Researcher: The target is an endonuclease domain-containing protein from Pseudonocardia, possibly just one domain of it: MVSGRVVDALVWADPRAGSPPETRLRLVLVLGGLPRPVPQHPVLDDARRTALWLDLAYPDHRLGIEYDGGGHFATPEAARADAGRHTRLVAAGWRVLRYTALDMHRRPDEIVAEVGQVLDHSRRDAAQRAVEIDSSR

The starting antibody Fv, with heavy chain (HC) and light chain (LC) each numbered sequentially, is: VH: EVQLVESGGGLVQPGGSLRLSCAASGFTDSNSHWHWVRQAPGKGLEWVAYITGNGLRKDYADSVKGRFTISADTSKNTAYLQMNSLRAEDTAVYYCARLEIIVEEPIRAGLSYWGQGTLVTVSS VL: DIQMTQSPSSLSASVGDRVTITCRASQDIYDDLAWYQQKPGKAPKLLIYSADSLESGVPSRFSGSGSGTDFTLTISSLQPEDFATYYCQQLYWASGTFGQGTKVEIK

In silico complex, binder last:
Amino acid sequence: MVSGRVVDALVWADPRAGSPPETRLRLVLVLGGLPRPVPQHPVLDDARRTALWLDLAYPDHRLGIEYDGGGHFATPEAARADAGRHTRLVAAGWRVLRYTALDMHRRPDEIVAEVGQVLDHSRRDAAQRAVEIDSSR
Amino acid sequence: EVQLVESGGGLVQPGGSLRLSCAASGFTDSNSHWHWVRQAPGKGLEWVAYITGNGLRKDYADSVKGRFTISADTSKNTAYLQMNSLRAEDTAVYYCARLEIIVEEPIRAGLSYWGQGTLVTVSS
Amino acid sequence: DIQMTQSPSSLSASVGDRVTITCRASQDIYDDLAWYQQKPGKAPKLLIYSADSLESGVPSRFSGSGSGTDFTLTISSLQPEDFATYYCQQLYWASGTFGQGTKVEIK
């Protein structure tokens, strides 16, 4: 069986039904053939002398992958803090993709395709830059 | 007991084709990746191809890209390597290998299971 | 493609010696490195996964260390059955490339 249902069933059939959603998201990515992301990665915010923490990261690609539990919509204050955090991550040169439990349940193969596209573009950009440096003056 | 058994190797002339099979038994998880790894006589290990358990991502070493096709049939718990336009430098023992997936553990960086290998000889 | 460079390509050692083999990746692969042992006519055998974790059934004289780009396999006291060829492999990308191998021979 080579369908998204097989990957989805593995993720949701985890015998430890209470496994952290971030751990399940990591499993979806790795079983989908993507590199293993780094958990709990800090992004330095020099202006505020603090760190922004990402659930999962591909640091060489400036890409964060996060579980979205919906807590940032709990209050207007949480929503504003979340928008500010996102702006700070973008300012630091990072892209962040967010996925809900429903996303992991319904479309795990699409998650892999989306993250894979970003990683594949980043590799292609690095390879093109190397060719341009080698052949340009 | 977990086992991988390769078959389909043999003697073939340059430009010919072969199809290798890797039959898995004793695995409780169908989502582990399949890898083909080859070893030319007297040489080291060379990664050839992988396919994810659901078949949606696959890739090949540059040396075989465009000539080899990896596939998997989950219902038969079997992976295949279709080898076309074979060359003398493709002569090798071809191994099938897979990750071990343990529920509740991070995915390991290491191929826990290997078949015995099947010899492919490309000679005029 | 991630290039894996092993050193040395061969070495001679005696039973009881401490043996160290190194592997260098062309880019950061974090801890996504495996070590294998292979004897003539046999399939490779996984020794170390994820850089420093010992595979089940592998003797404790084997150990792995390192992260990022530089990795080491150590055999603390070489035994007669350890004369073999050793390979590293990156699995950060699923296109898991191997080092060229290190042959450990009887002195």

Modeller: Every structure and every effect on binding here comes from computed models of the complex, not from measurement.

Researcher: The first step combines HC G55->Y, LC S50->N and LC W93->L. G55 has no steady contact, S50 grazes target R36, and W93 lies against target P35, L119 and R123. Does this hurt binding?

Modeller: Yes, predicted binding suffers, and no reliable binding position emerges. Losing tryptophan's broad ring is a plausible cause, but the three changes cannot be separated. The starting design remains the template, the best so far, on which each step builds.

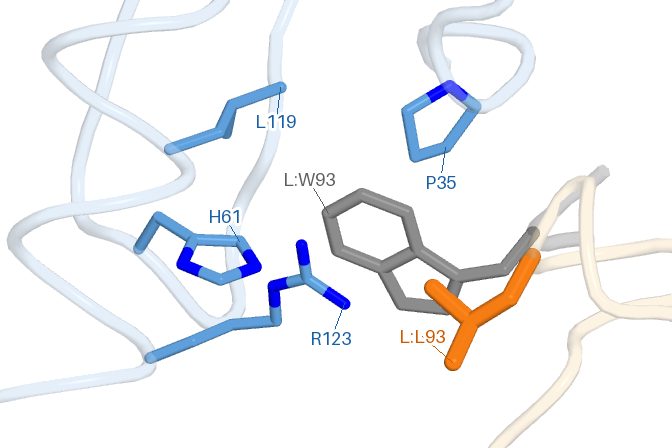
LC W93->L is overlaid on the template's pose near target P35, H61, L119 and R123, with the old side chain gray, the new orange and target residues blue. Only one of the repeated predictions is pictured each time, with dashes for its possible hydrogen bonds; the description keeps to bonds found in a majority of the models.

Researcher: LC Y30 rests on target V38. How does predicted affinity respond to Y30->E?

Modeller: It falls, and the model cannot place the antibody with confidence. Glutamate may be unwelcome because it adds negative charge near target D60, which already has LC D28 close by.

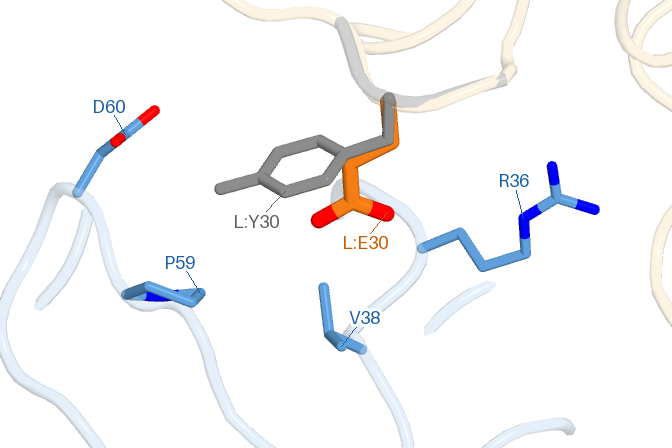
LC Y30->E is overlaid on the template's pose near target R36, V38, P59 and D60.

Researcher: LC D32 forms a salt bridge with target R36. Weaker or stronger with D32->M?

Modeller: Weaker, by prediction, with no dependable pose. Methionine cannot pair with arginine's positive charge, so that bridge probably helps anchor the complex.

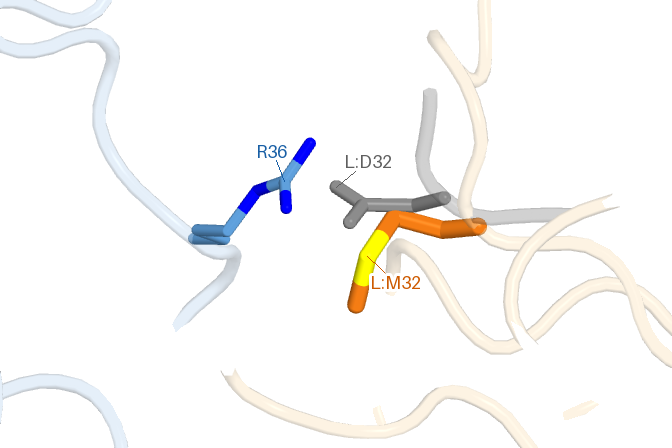
LC D32->M is shown with target R36.

Researcher: Take HC T52->F, V103->Y and I107->M together. T52 touches target G32, and V103 has no stable partner. I107 contacts target L27, V30 and L31, and its backbone hydrogen-bonds to target R36. How would you categorise the set?

Modeller: Affinity-reducing in the model, which finds no convincing arrangement. Two new aromatic rings might crowd the interface, or flexible methionine might fit less snugly than isoleucine. None can be singled out.

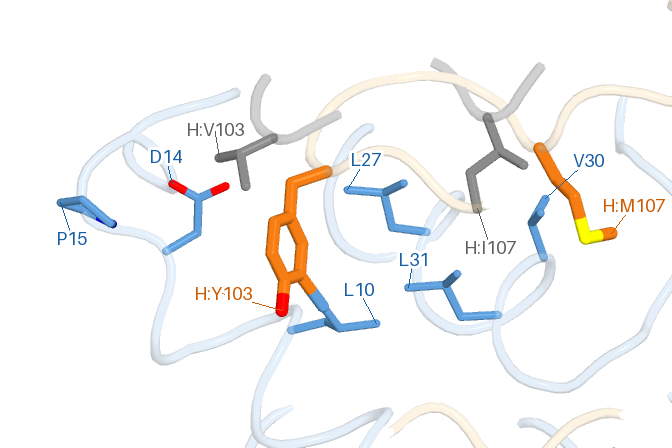
HC I107->M and V103->Y are shown with target L10, D14, P15, L27, V30 and L31.

Researcher: HC Y50 only brushes target G33. Would ordering Y50->L give me a better binder?

Modeller: No, a worse one is predicted, and its placement is uncertain. So faint a contact does not explain that, though the ring may support neighbouring binder loops.

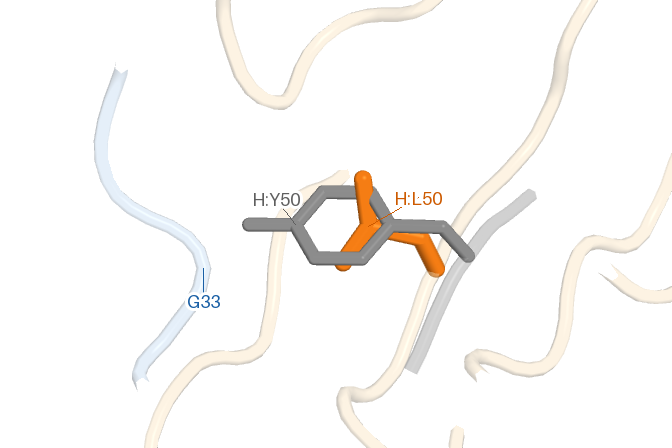
HC Y50->L is shown with target G33.

Researcher: LC D31 also makes a salt bridge with target R36. Does D31->K hurt binding?

Modeller: No, predicted binding is essentially unchanged, so the template stays. The lysine finds no steady partner, while HC N54 picks up target S3. Since even a charge reversal is tolerated, D31 seems less important than LC D32.

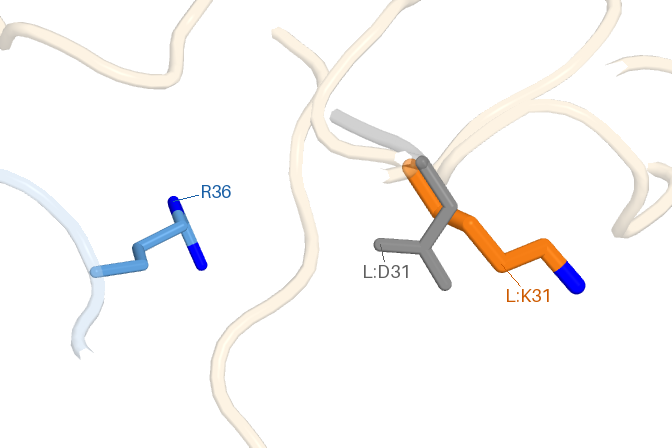
LC D31->K is shown with target R36.

Researcher: HC P106, in the third heavy-chain binding loop, makes no lasting target contact. Describe the effect of P106->V.

Modeller: Predicted affinity rises, and this becomes the template. The pose shifts and valine settles against R26 on a target helix. Arginine's long stem offers nonpolar surface, and removing proline's backbone constraint may help the loop reach it.

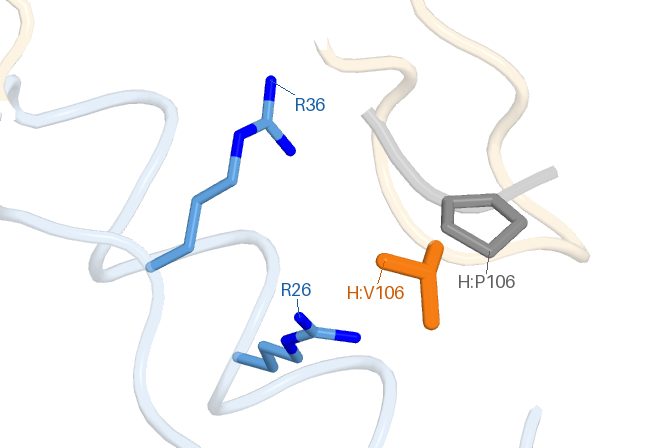
HC P106->V is shown with target R26 and R36.

Researcher: Now HC A109->P, LC Y30->I and LC L91->Q. Of these, only Y30 steadily touches the target, at V38. Weaker or stronger?

Modeller: Weaker in the prediction, so all three are dropped. I30 scarcely reaches V38, and P109 and Q91 stay out of contact. HC D59 gains a salt bridge to target R123, yet that does not compensate. Altered loop shape could matter as much as the thinner packing.

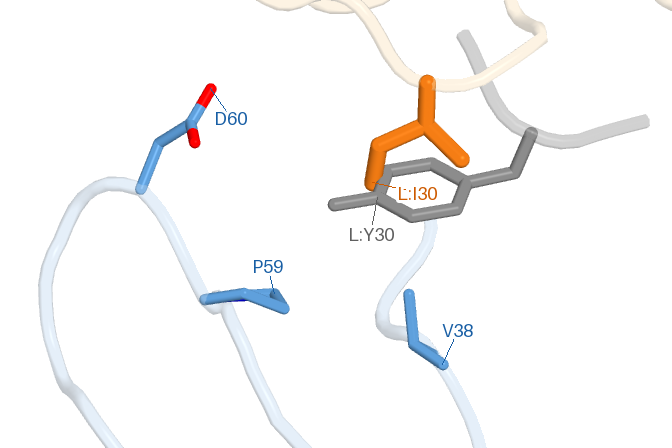
LC Y30->I is shown with target V38, P59 and D60.

Researcher: Categorise LC Y30->N alone, again replacing the ring on target V38.

Modeller: Affinity-neutral as modelled, so Y30 stays. Asparagine just skims target R36. The pose moves, HC N54 trades its hydrogen bond with target D109 for one with the target L31 backbone, and HC L56 gains target V112. The ring appears dispensable, which suggests glutamate's earlier problem is its charge.

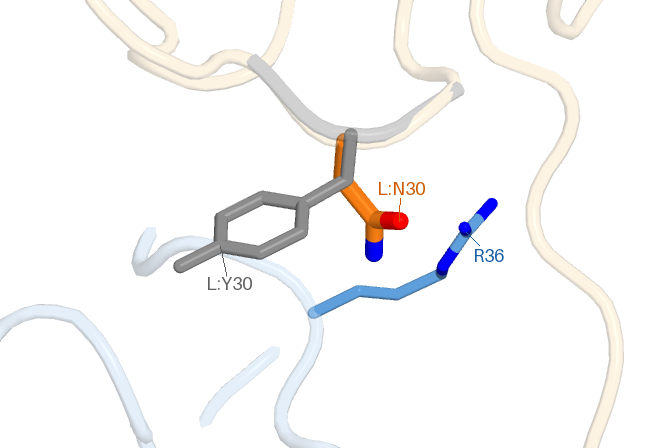
LC Y30->N is shown near target R36, with the old binder overlaid on the new pose.

Researcher: HC N31 now lightly touches target L31. Would N31->K give me a better binder?

Modeller: No, an equivalent one is expected, and it is not kept. Lysine packs against that leucine, presumably through its carbon chain, but the fuller contact brings no evident benefit.

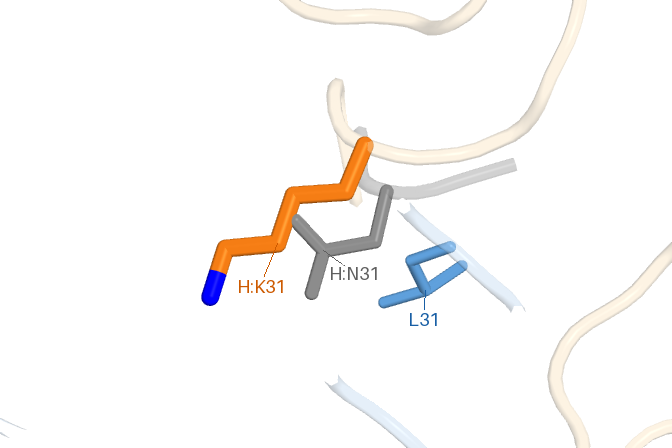
HC N31->K is shown with target L31.

Researcher: Consider HC T52->R, HC V106->Y and LC W93->Q. T52 sits against target G32, V106 against target R26, and W93 against target P35, L119 and R123. Do they hurt binding?

Modeller: Yes, the predicted loss is large, and no trustworthy pose remains. Two compact residues become bulky while a broad aromatic becomes smaller and polar. Crowding and lost packing are both plausible, with the blame unresolved.

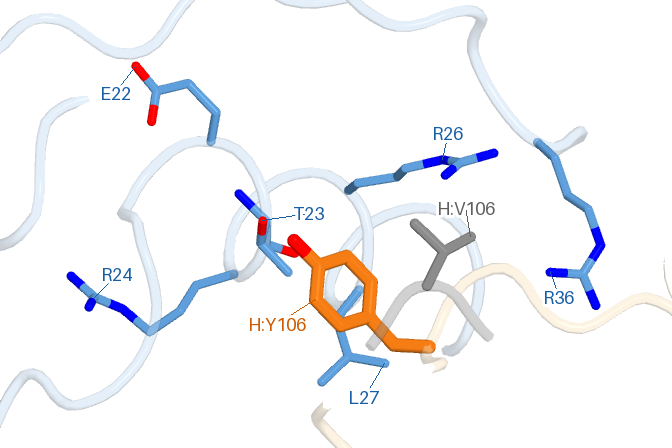
HC V106->Y is overlaid on the template's pose near target E22, T23, R24, R26, L27 and R36.

Researcher: HC L56 contacts target D109, LC L91 has no regular partner, and LC Y92 covers target P35. What happens with HC L56->T, LC L91->T and LC Y92->E together?

Modeller: Predicted affinity holds steady, and the template is retained. T56 and E92 keep those partners, and T91 gains none. In a shifted pose, HC I101 reaches target V30 as HC I107 leaves it, and HC V103 and V106 meet target L27. Gains and losses may cancel.

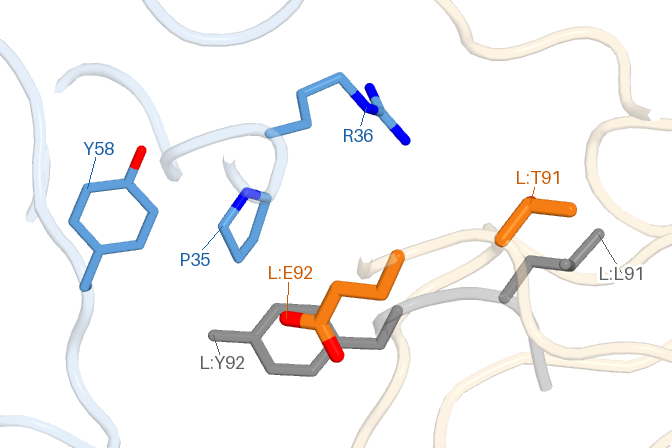
LC Y92->E and L91->T are shown with target P35, R36 and Y58.

Researcher: LC S95, in the third light-chain binding loop, has no consistent target contact. Weaker or stronger with S95->D?

Modeller: Much stronger, the model predicts, making this the new template. Aspartate forms a salt bridge with R123 on a target helix. The pose shifts, with HC N54 switching from target D109 to the target L31 backbone and HC L56 adding target V112. Those same rearrangements accompany LC Y30->N without benefit, so the new charge pair is the likelier cause.

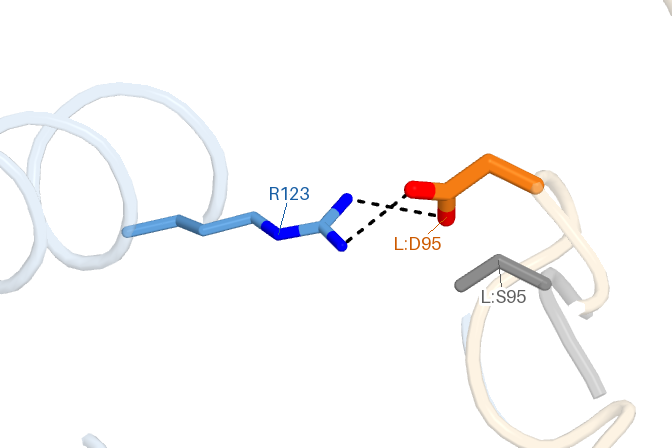
LC S95->D is shown with target R123.

Researcher: HC L56 now spans target D109 and V112. Which category does L56->V fall into?

Modeller: Affinity-reducing, as computed, so leucine stays. Valine keeps D109 but misses V112, and as the pose moves HC N54 loses its bond to the target L31 backbone. Leucine's extra reach seems useful in this template. Threonine's earlier tolerance comes with other changes, in a template where L56 lacks the V112 contact.

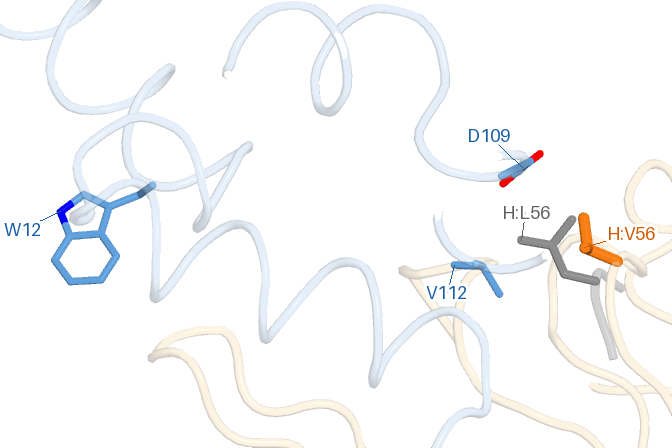
HC L56->V is shown with target W12, D109 and V112.

Researcher: Next are HC R108->M, LC D28->E and LC S53->T. D28 grazes target D60, and the others hold no steady contact. Would ordering this give me a better binder?

Modeller: Yes, a better one is predicted, and all three enter the template. M108 packs against target V30, E28 still only grazes D60, and T53 stays clear. The pose adjusts so that HC I101, V103 and V106 engage target V30, L27 and R26 respectively, while HC I107 leaves V30. Methionine plausibly suits this hydrophobic helix face better than arginine, but its contribution is not isolated.

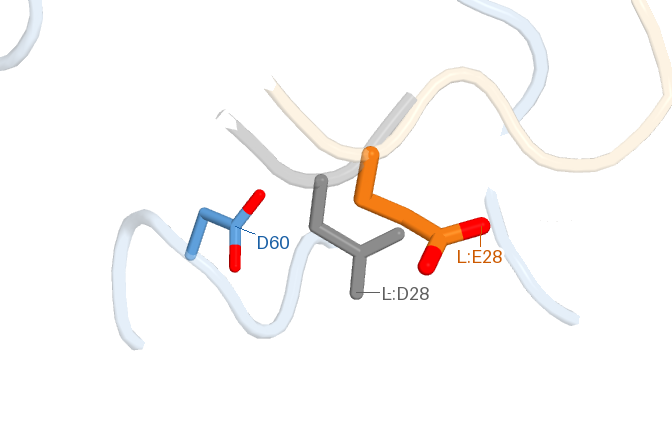
LC D28->E is shown with target D60.

Researcher: Try HC L56->A, HC V106->A and LC D95->S. L56 contacts target D109 and V112, V106 lies on target R26, L27 and V30, and D95 pairs with target R123. Does that hurt?

Modeller: Yes, modelled binding weakens, and the template stands. A106 keeps its partners, but A56 retains only D109 and S95 loses the bridge. The pose shifts, taking HC R57 off target V112. HC N54 returns from target L31 to D109, HC H33 swaps packing on L31 for a hydrogen bond to its backbone, and HC T52 meets target G32. The decline fits the single changes at HC 56 and LC 95, leaving A106's role unclear.

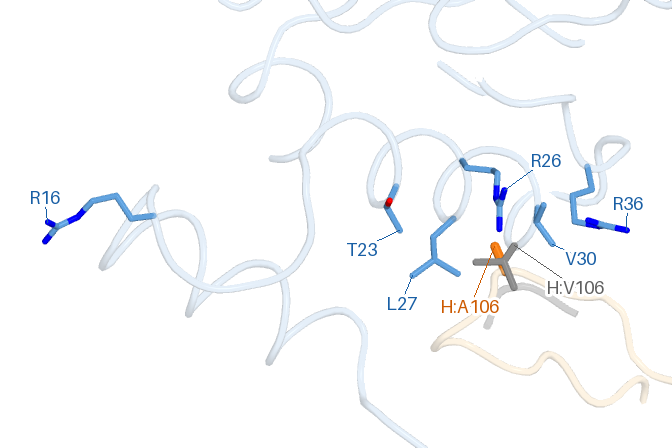
HC V106->A is shown with target R16, T23, R26, L27, V30 and R36.

Researcher: With HC V106 on target R26, L27 and V30, describe the effect of V106->I.

Modeller: Predicted affinity stays about level, so valine is kept. Isoleucine holds the same partners in a shifted pose, and its backbone adds a hydrogen bond to target R36. Valine may already supply the useful packing.

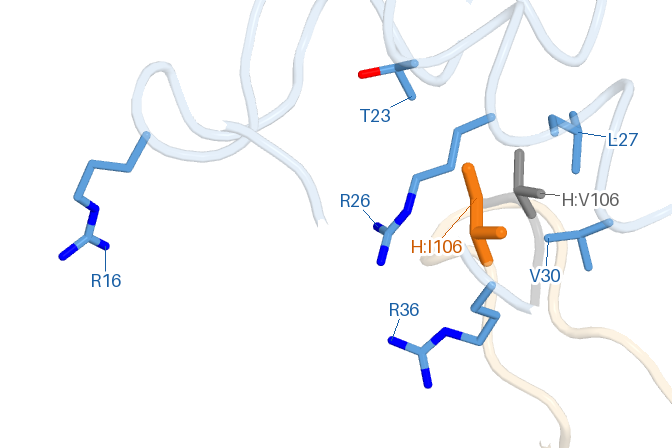
HC V106->I is shown with target R16, T23, R26, L27, V30 and R36.

Researcher: Which design comes out best overall?

Modeller: The one carrying HC P106->V and R108->M with LC D28->E, S53->T and S95->D. It has a confidently modelled interface and is predicted to bind far better than the start: VH: EVQLVESGGGLVQPGGSLRLSCAASGFTDSNSHWHWVRQAPGKGLEWVAYITGNGLRKDYADSVKGRFTISADTSKNTAYLQMNSLRAEDTAVYYCARLEIIVEEVIMAGLSYWGQGTLVTVSS VL: DIQMTQSPSSLSASVGDRVTITCRASQEIYDDLAWYQQKPGKAPKLLIYSADTLESGVPSRFSGSGSGTDFTLTISSLQPEDFATYYCQQLYWADGTFGQGTKVEIK

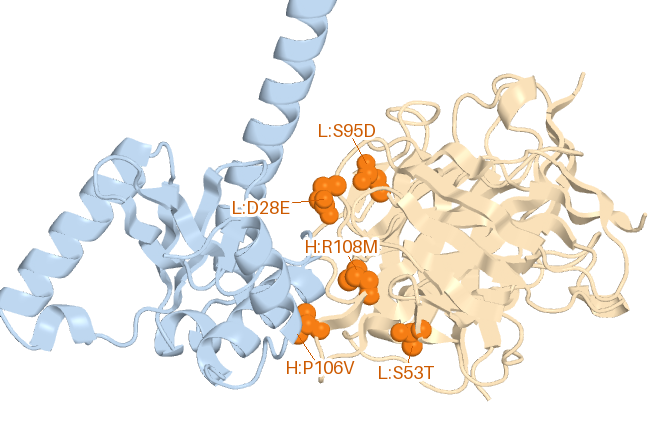
The whole final complex shows the target in pale blue, the binder in pale orange and side chains differing from the start as orange spheres.

Researcher: What does this target want from a binder?

Modeller: The predictions favor acidic partners for two target arginines: LC D95 for R123 and LC D32 for R36, with LC D31 more dispensable. They also favor aliphatic side chains along the target helix bearing R26, L27, V30 and L31, namely valine or isoleucine at HC 106, supported by HC I101, V103 and probably M108.

HC 56 does best with leucine's reach to target V112, beside HC R57, which bridges to target D120. HC Y50 is worth keeping despite its scant contact. So, probably, is LC W93 over target P35 and R123, although it is only replaced in combinations.

The models argue against glutamate at LC 30, removing the charge at LC 32 or 95, shortening HC 56 in the final pose and, less certainly, bulky residues at HC 52. Extra contacts alone do not guarantee better predicted binding.